Engineer: The target is a helix-turn-helix domain-containing protein from Pseudoalteromonas, possibly just one domain of it: MNVKLLTAEELAKLLRTSAAQIYNISSRDDEGIELPRSIRVGRRRLWPESEVEAWISAQLTNQSETSFKPESQPKPKTINRI

The starting design is a 65-residue minibinder: SSDEEEVLELLSQLSPDLARKAGRIASSIFDFARENADKDPELVKTAYRILKRVLRRAIEEQKAS

Structure prediction before any mutation:
């Protein structure tokens, strides 16, 4: 099983935001509401590819009460409208 | 690109409403991939892998409903 762990910079590129914004949101988003859930590996916060996949899938179907929007967090209305 | 073609094929398997929503995500990934293909080809591969898995999951869930 090949499990990729994304850095904040990589996640920021995918979501079209900055690594600084990723860190800012993640400091208050322990439950994975505005971003995919992260893990800590040593001093690093990393985002497993499977969590990114699950987060995007939830945005598409709106299955979570705390629905997420790919590439548009924290703009929740953009993903559902394009 | 063959990744784009595969994504379009997966989109064609979704209901019209779901295809519209997923198409917006796919368009964003296509733009991301074009912008980053030279700079970070491994991240582009990751983005397409994620997108294809999202789409395949949506197709399977559509069949279950």
């Amino acid at each position: 099983m090949n499990v990729k762990l994304l850095t904040a910079e990589e996640l920021a590129k995918l979501l079209r935001t900055s690594a600084a914004q990723i860190y800012n949101i993640s400091s208050r988003d322990d439950e994975g509401i505005e971003l995919p859930r992260s893990i800590r590996v040593g001093r690093r916060r990393l985002w497993p590819e499977s969590e990114v996949e699950a987060w995007i899938s939830a945005q598409l179907t709106n299955q979570s009460e705390t629905s997420f929007k790919p590439e548009s967090q924290p703009k929740p209305k953009t993903i559902n409208r394009i | 690109s063959s990744d784009e073609e595969e994504v379009l094929e997966l989109l064609s398997q979704l209901s019209p409403d779901l295809a519209r929503k997923a198409g917006r995500i796919a368009s964003s990934i296509f733009d991301f991939a074009r912008e980053n293909a030279d700079k970070d080809p491994e991240l582009v591969k990751t983005a397409y892998r994620i997108l294809k898995r999202v789409l395949r999951r949506a197709i399977e869930e559509q069949k279950a409903s």

How does it sit?

Analyst: All structures and outcomes here are computed, not measured. The binder uses its second and third helices. From helix 2, L18, A22 and I25 gather around target L60, while F32 lies against target K13 and L14. From helix 3, I50 and V54 cover target E49, V52, E53 and I56. Salt bridges join binder E35 to target R16, binder D40 to target K13, and binder R49 and R53 to target E49.

Engineer: Each replacement goes into the binder's best design so far. What about R to Q at position 24, in helix 2?

Analyst: R24 has no lasting contact with the target. The replacement is predicted to be harmless but no help. Glutamine finds no partner either, so the charge seems dispensable.

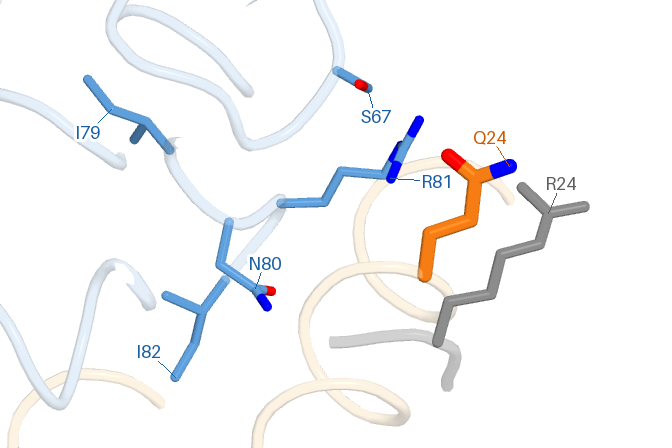
R to Q at position 24 near target N80, R81 and I82, with the old side chain gray, the new one orange and target residues blue. Here and below, any dashes link polar atoms that lie close in one sampled model; some don't hold up in repeat predictions, and the text doesn't count them.

Engineer: And R to A at position 24, trimming that unpartnered side chain?

Analyst: It ranks about level. Alanine grazes target R81, and nearby binder residues pick up contacts with target R81 and I82, evidently for little benefit.

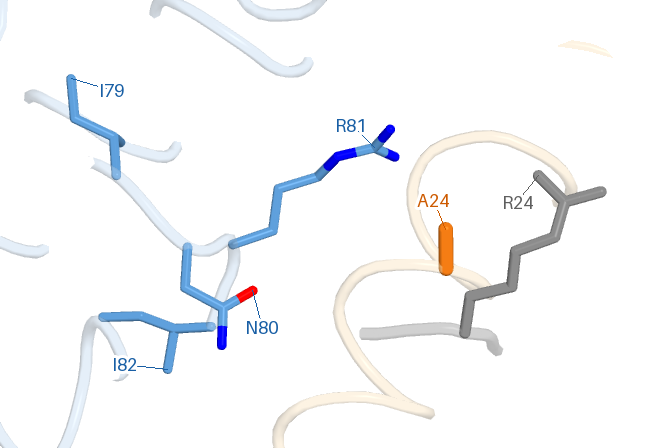
R to A at position 24, with target I79 to I82.

Engineer: What does E to I at position 35 do?

Analyst: E35, in helix 2, pairs with target R16. The calculation is indifferent to the replacement. Isoleucine loses the salt bridge, which suggests that pairing contributes little.

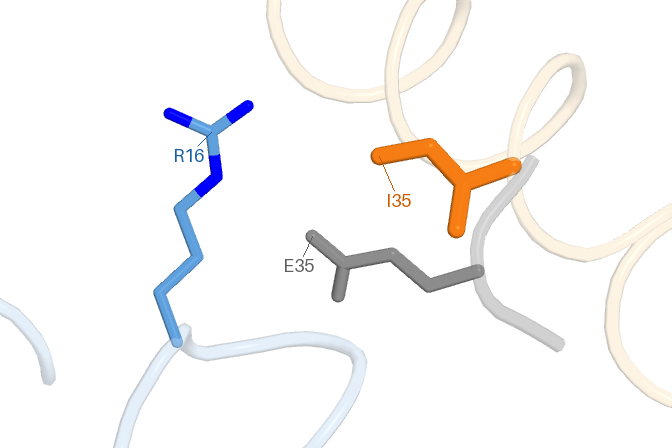
E to I at position 35, with target R16.

Engineer: And R to L at position 49, in helix 3?

Analyst: R49 forms a salt bridge with target E49. The variant is expected to be a weaker binder. Leucine only brushes the glutamate and cannot balance its charge, the likely cost. The starting design stays.

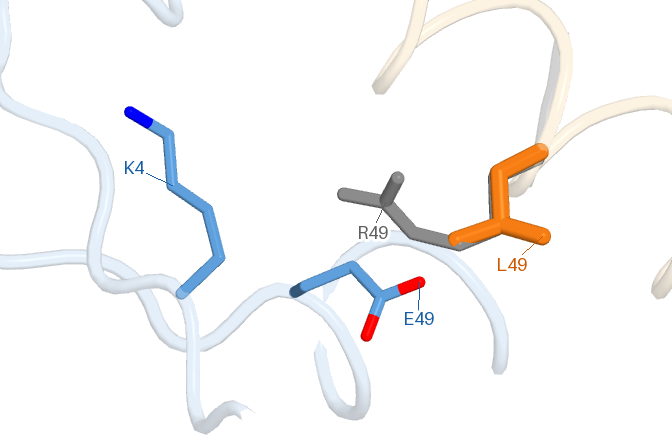
R to L at position 49, with target K4 and E49.

Engineer: What about K to F at position 21 with I to L at position 25?

Analyst: In helix 2, K21 skims target L60 and I25 rests against it. The pair is disfavored by the calculation. The variant cannot be placed reliably, so there are no trustworthy contacts to explain why.

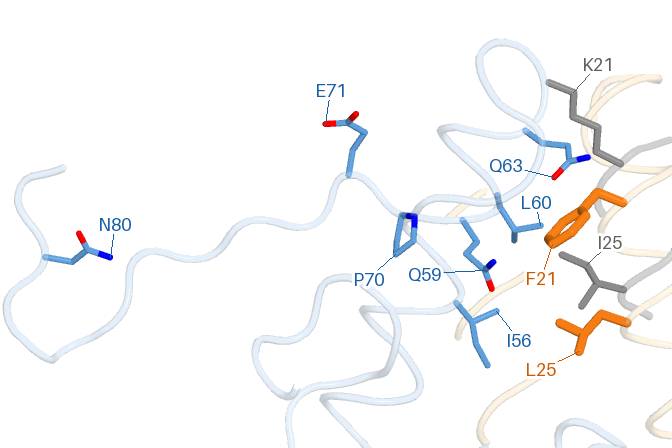
K to F at position 21 and I to L at position 25, with target residues including I56, Q59 and L60.

Engineer: How about R to M at position 24 with V to I at position 54?

Analyst: R24 is unpartnered, while V54, in helix 3, meets target E53 and I56. This ranks worse. Methionine finds no partner, isoleucine keeps valine's neighbors, and binder R57 leaves target S57, although binder R53 gains a salt bridge with target E53. Crowding at 54 is plausible, but neither replacement is isolated.

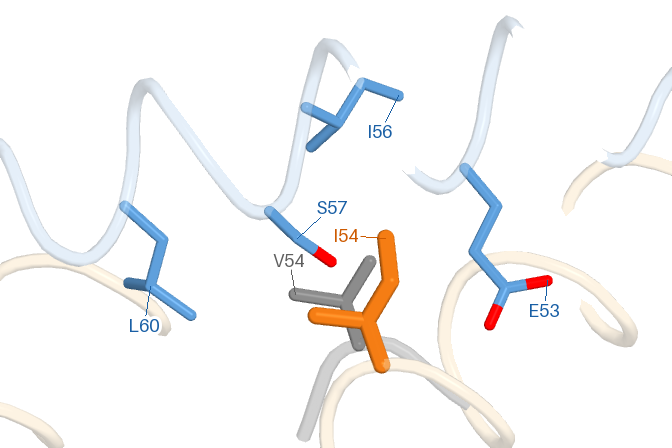
V to I at position 54, with target E53, I56, S57 and L60.

Engineer: And K to F at position 21 alone, where lysine skims target L60?

Analyst: It is predicted to bind worse. The placement is again uncertain, leaving the cause unclear, but phenylalanine is enough for a setback without any change at 25.

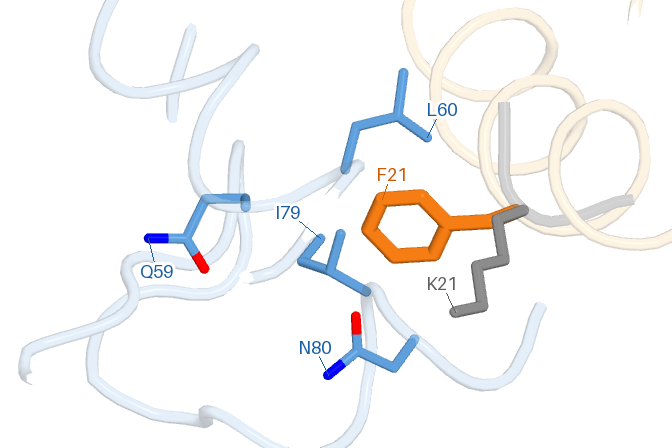
K to F at position 21, laid onto the earlier design's pose, with target Q59 and L60.

Engineer: What about E to Y at position 35, giving up the pairing with target R16?

Analyst: The ranking hardly moves. Tyrosine holds no lasting contact, again suggesting that this salt bridge is optional.

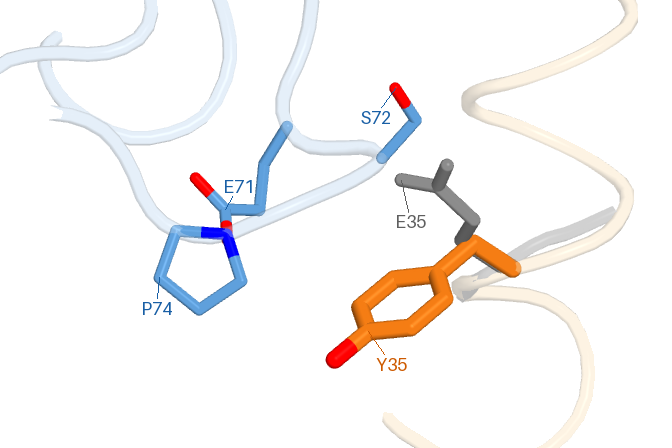
E to Y at position 35, with the old binder laid onto the new pose, near target E71, S72 and P74.

Engineer: And F to M at position 32?

Analyst: F32, in helix 2, presses against target K13 and L14. The variant is expected to be a much stronger binder and becomes the best design so far. Methionine touches target K13, L14 and R16 only lightly, so extra contact doesn't explain the gain. Perhaps a slim, flexible chain lets the helices settle better than a rigid ring does.

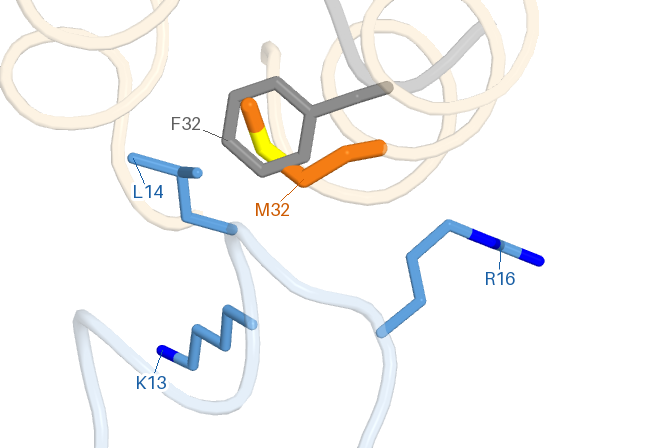
F to M at position 32, with target K13, L14 and R16.

Engineer: With M32 carried forward, what about K to P at position 21?

Analyst: K21 now brushes target L60 and N62. Proline is predicted to be harmless, though no improvement, and is not kept. It sits against target L60, while binder R57 leaves target S57. Its nonpolar contact may offset its usual strain on a helix.

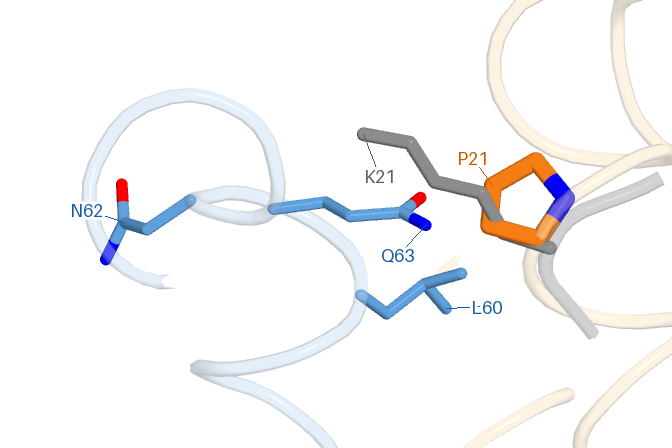
K to P at position 21, with target L60, N62 and Q63.

Engineer: What about I to L at position 50 with R to L at position 53?

Analyst: In helix 3, I50 covers target E49, V52 and E53, while R53 bridges to target E49 and leans on target E53. The pair ranks far worse. Both leucines lose target E49, and binder T46 and R57 lose contacts too. Altered shape and lost charge could each contribute.

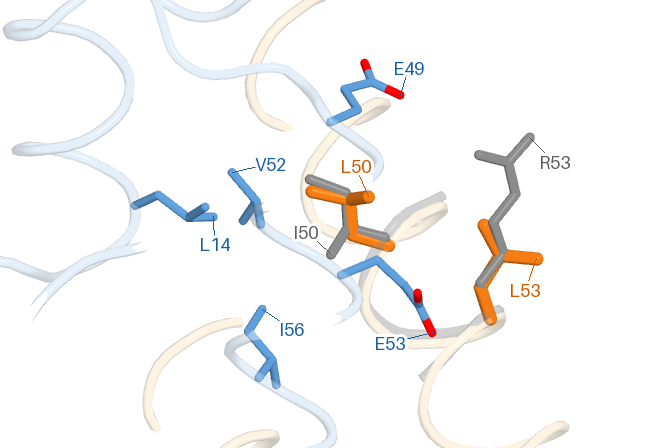
I to L at position 50 and R to L at position 53, with target E49, V52 and E53.

Engineer: And S to Q at position 65, the binder's last residue?

Analyst: S65 is clear of the target. The replacement is predicted to be neutral. Glutamine stays clear too, presumably too distant to matter.

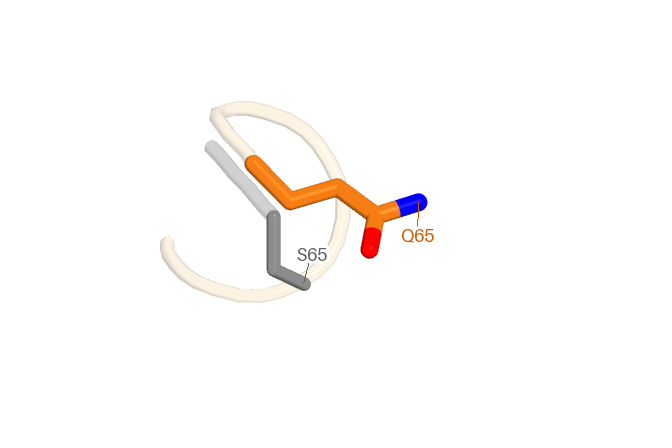
S to Q at position 65, with no target residue close enough to draw.

Engineer: How about R to M at position 53 with V to T at position 54?

Analyst: R53 engages target E49 and E53, and V54 meets target E53 and I56. The calculation disfavors the pair. Methionine still touches target E53 but loses the salt bridge. Threonine hydrogen-bonds to target E53 but leaves target I56. The new bond apparently cannot repay the lost charge pairing and nonpolar contact, whose separate costs are unknown.

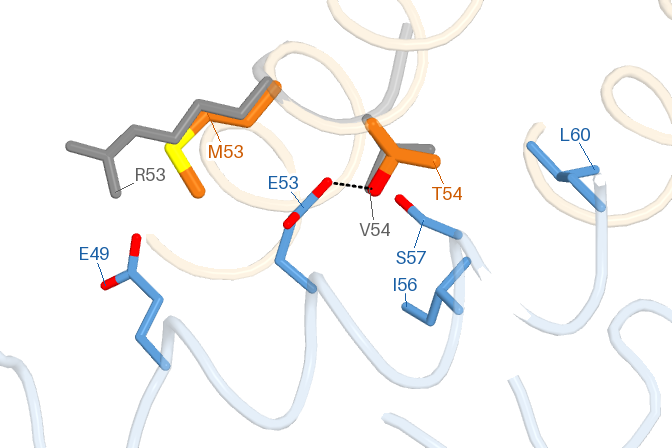
R to M at position 53 and V to T at position 54, with target E49, E53 and I56.

Engineer: What does T to E at position 46 do?

Analyst: T46, in helix 3, lies against target K4 and E49. The variant is predicted to bind far worse. The new glutamate sits close to target E49, and repulsion between the negative charges is the likely reason.

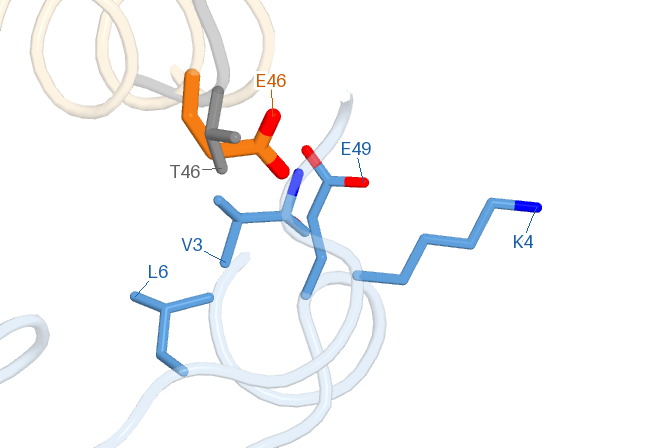
T to E at position 46, with target K4, L6 and E49.

Engineer: And I to H at position 50, where isoleucine covers target E49, V52 and E53?

Analyst: That is predicted to be very harmful. No dependable arrangement emerges, so the reason is a guess: a polar ring may fit poorly where a branched hydrocarbon sat.

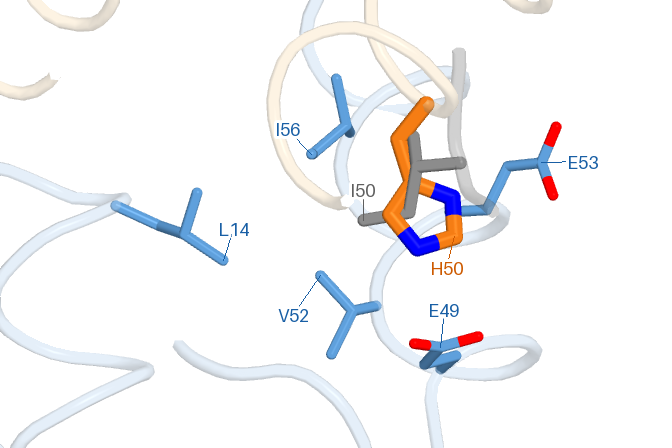
I to H at position 50, with target E49, V52, E53 and I56.

Engineer: What about R to W at position 24?

Analyst: In the best design so far, R24 just reaches target I82. The variant ranks about the same and is not kept. Tryptophan makes no lasting contact, so there seems to be room for very different side chains.

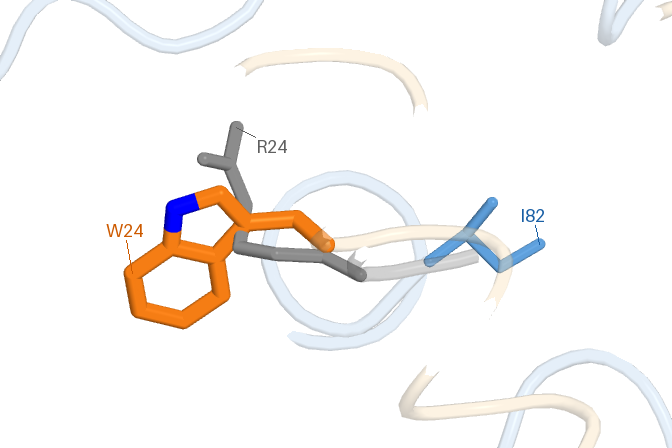
R to W at position 24, with target I82.

Engineer: And A to L at position 22?

Analyst: A22, in helix 2, sits against target L60. The variant is expected to be a much weaker binder. Leucine still meets target L60, while binder R57 leaves target S57. The proline variant loses that contact harmlessly, so excess bulk in a tight space is the likelier explanation.

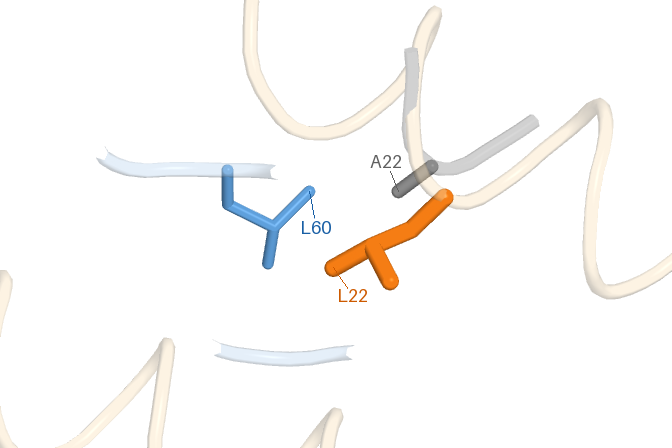
A to L at position 22, with target L60.

Engineer: What about A to R at position 19?

Analyst: A19, in helix 2, has no target partner. The replacement is predicted to be helpful, making this the best design so far. Arginine has no lasting partner either, so the contacts don't explain the gain.

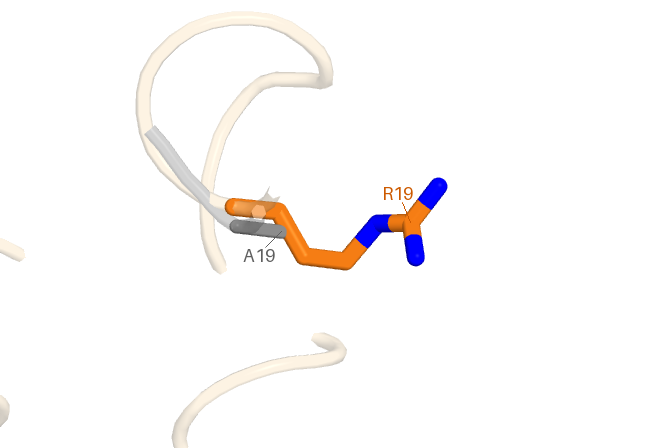
A to R at position 19, with no target residue close enough to draw.

Engineer: Keeping R19 and M32, what about K to R at position 21 with A to G at position 22?

Analyst: K21 grazes target L60, Q63 and S64, and A22 rests on target L60. The calculation favors the pair, and both are kept. Arginine hydrogen-bonds to the backbone of target L60 and lies along target L60 and Q63, while glycine only skims L60. Binder D31 also gains a salt bridge with target R16. Glycine may make room for arginine's closer approach, but neither can be credited alone.

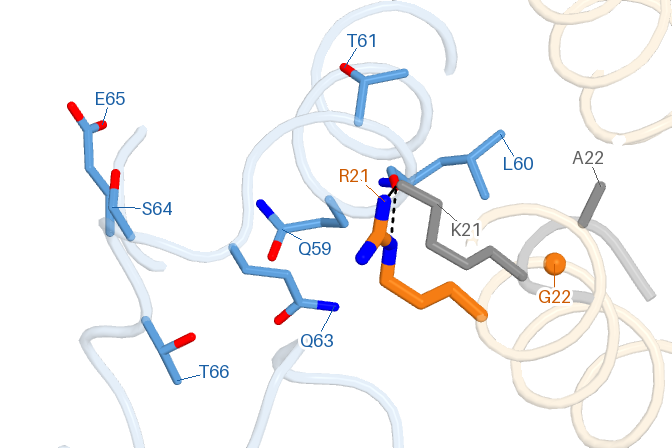
K to R at position 21 and A to G at position 22, with target residues including Q59, L60 and Q63.

Engineer: Which design comes out best overall?

Analyst: That last variant, carrying R19, R21, G22 and M32, ranks far better than the start and has a confidently predicted interface: SSDEEEVLELLSQLSPDLRRRGGRIASSIFDMARENADKDPELVKTAYRILKRVLRRAIEEQKAS

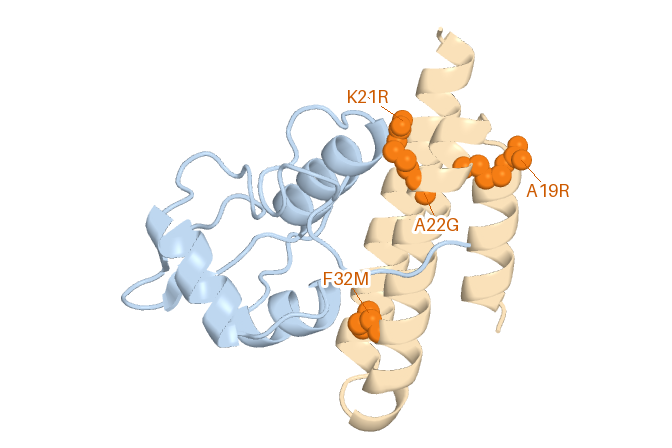
The final complex, with the target pale blue, the binder pale orange and side chains that differ from the start as orange spheres.

Engineer: What does this target want from a binder?

Analyst: The predictions favor nonpolar cover for its helical face: binder L18 and I25 at target L60, I29 and A47 at target L14, and I50 and V54 across target V52, E53 and I56. They favor positive charge facing target E49 and E53, supplied by binder R49 and R53, though 53 is only changed in pairs. Binder position 32 does far better with flexible methionine than phenylalanine, and arginine at 21 with glycine at 22 suits the area around target L60. Arginine at 19 is favored for unclear reasons, while binder positions 24, 35 and 65 appear tolerant. The calculation argues against bulk at 22, phenylalanine at 21, histidine at 50, giving up the charge at 49, and a negative charge at 46 beside target E49.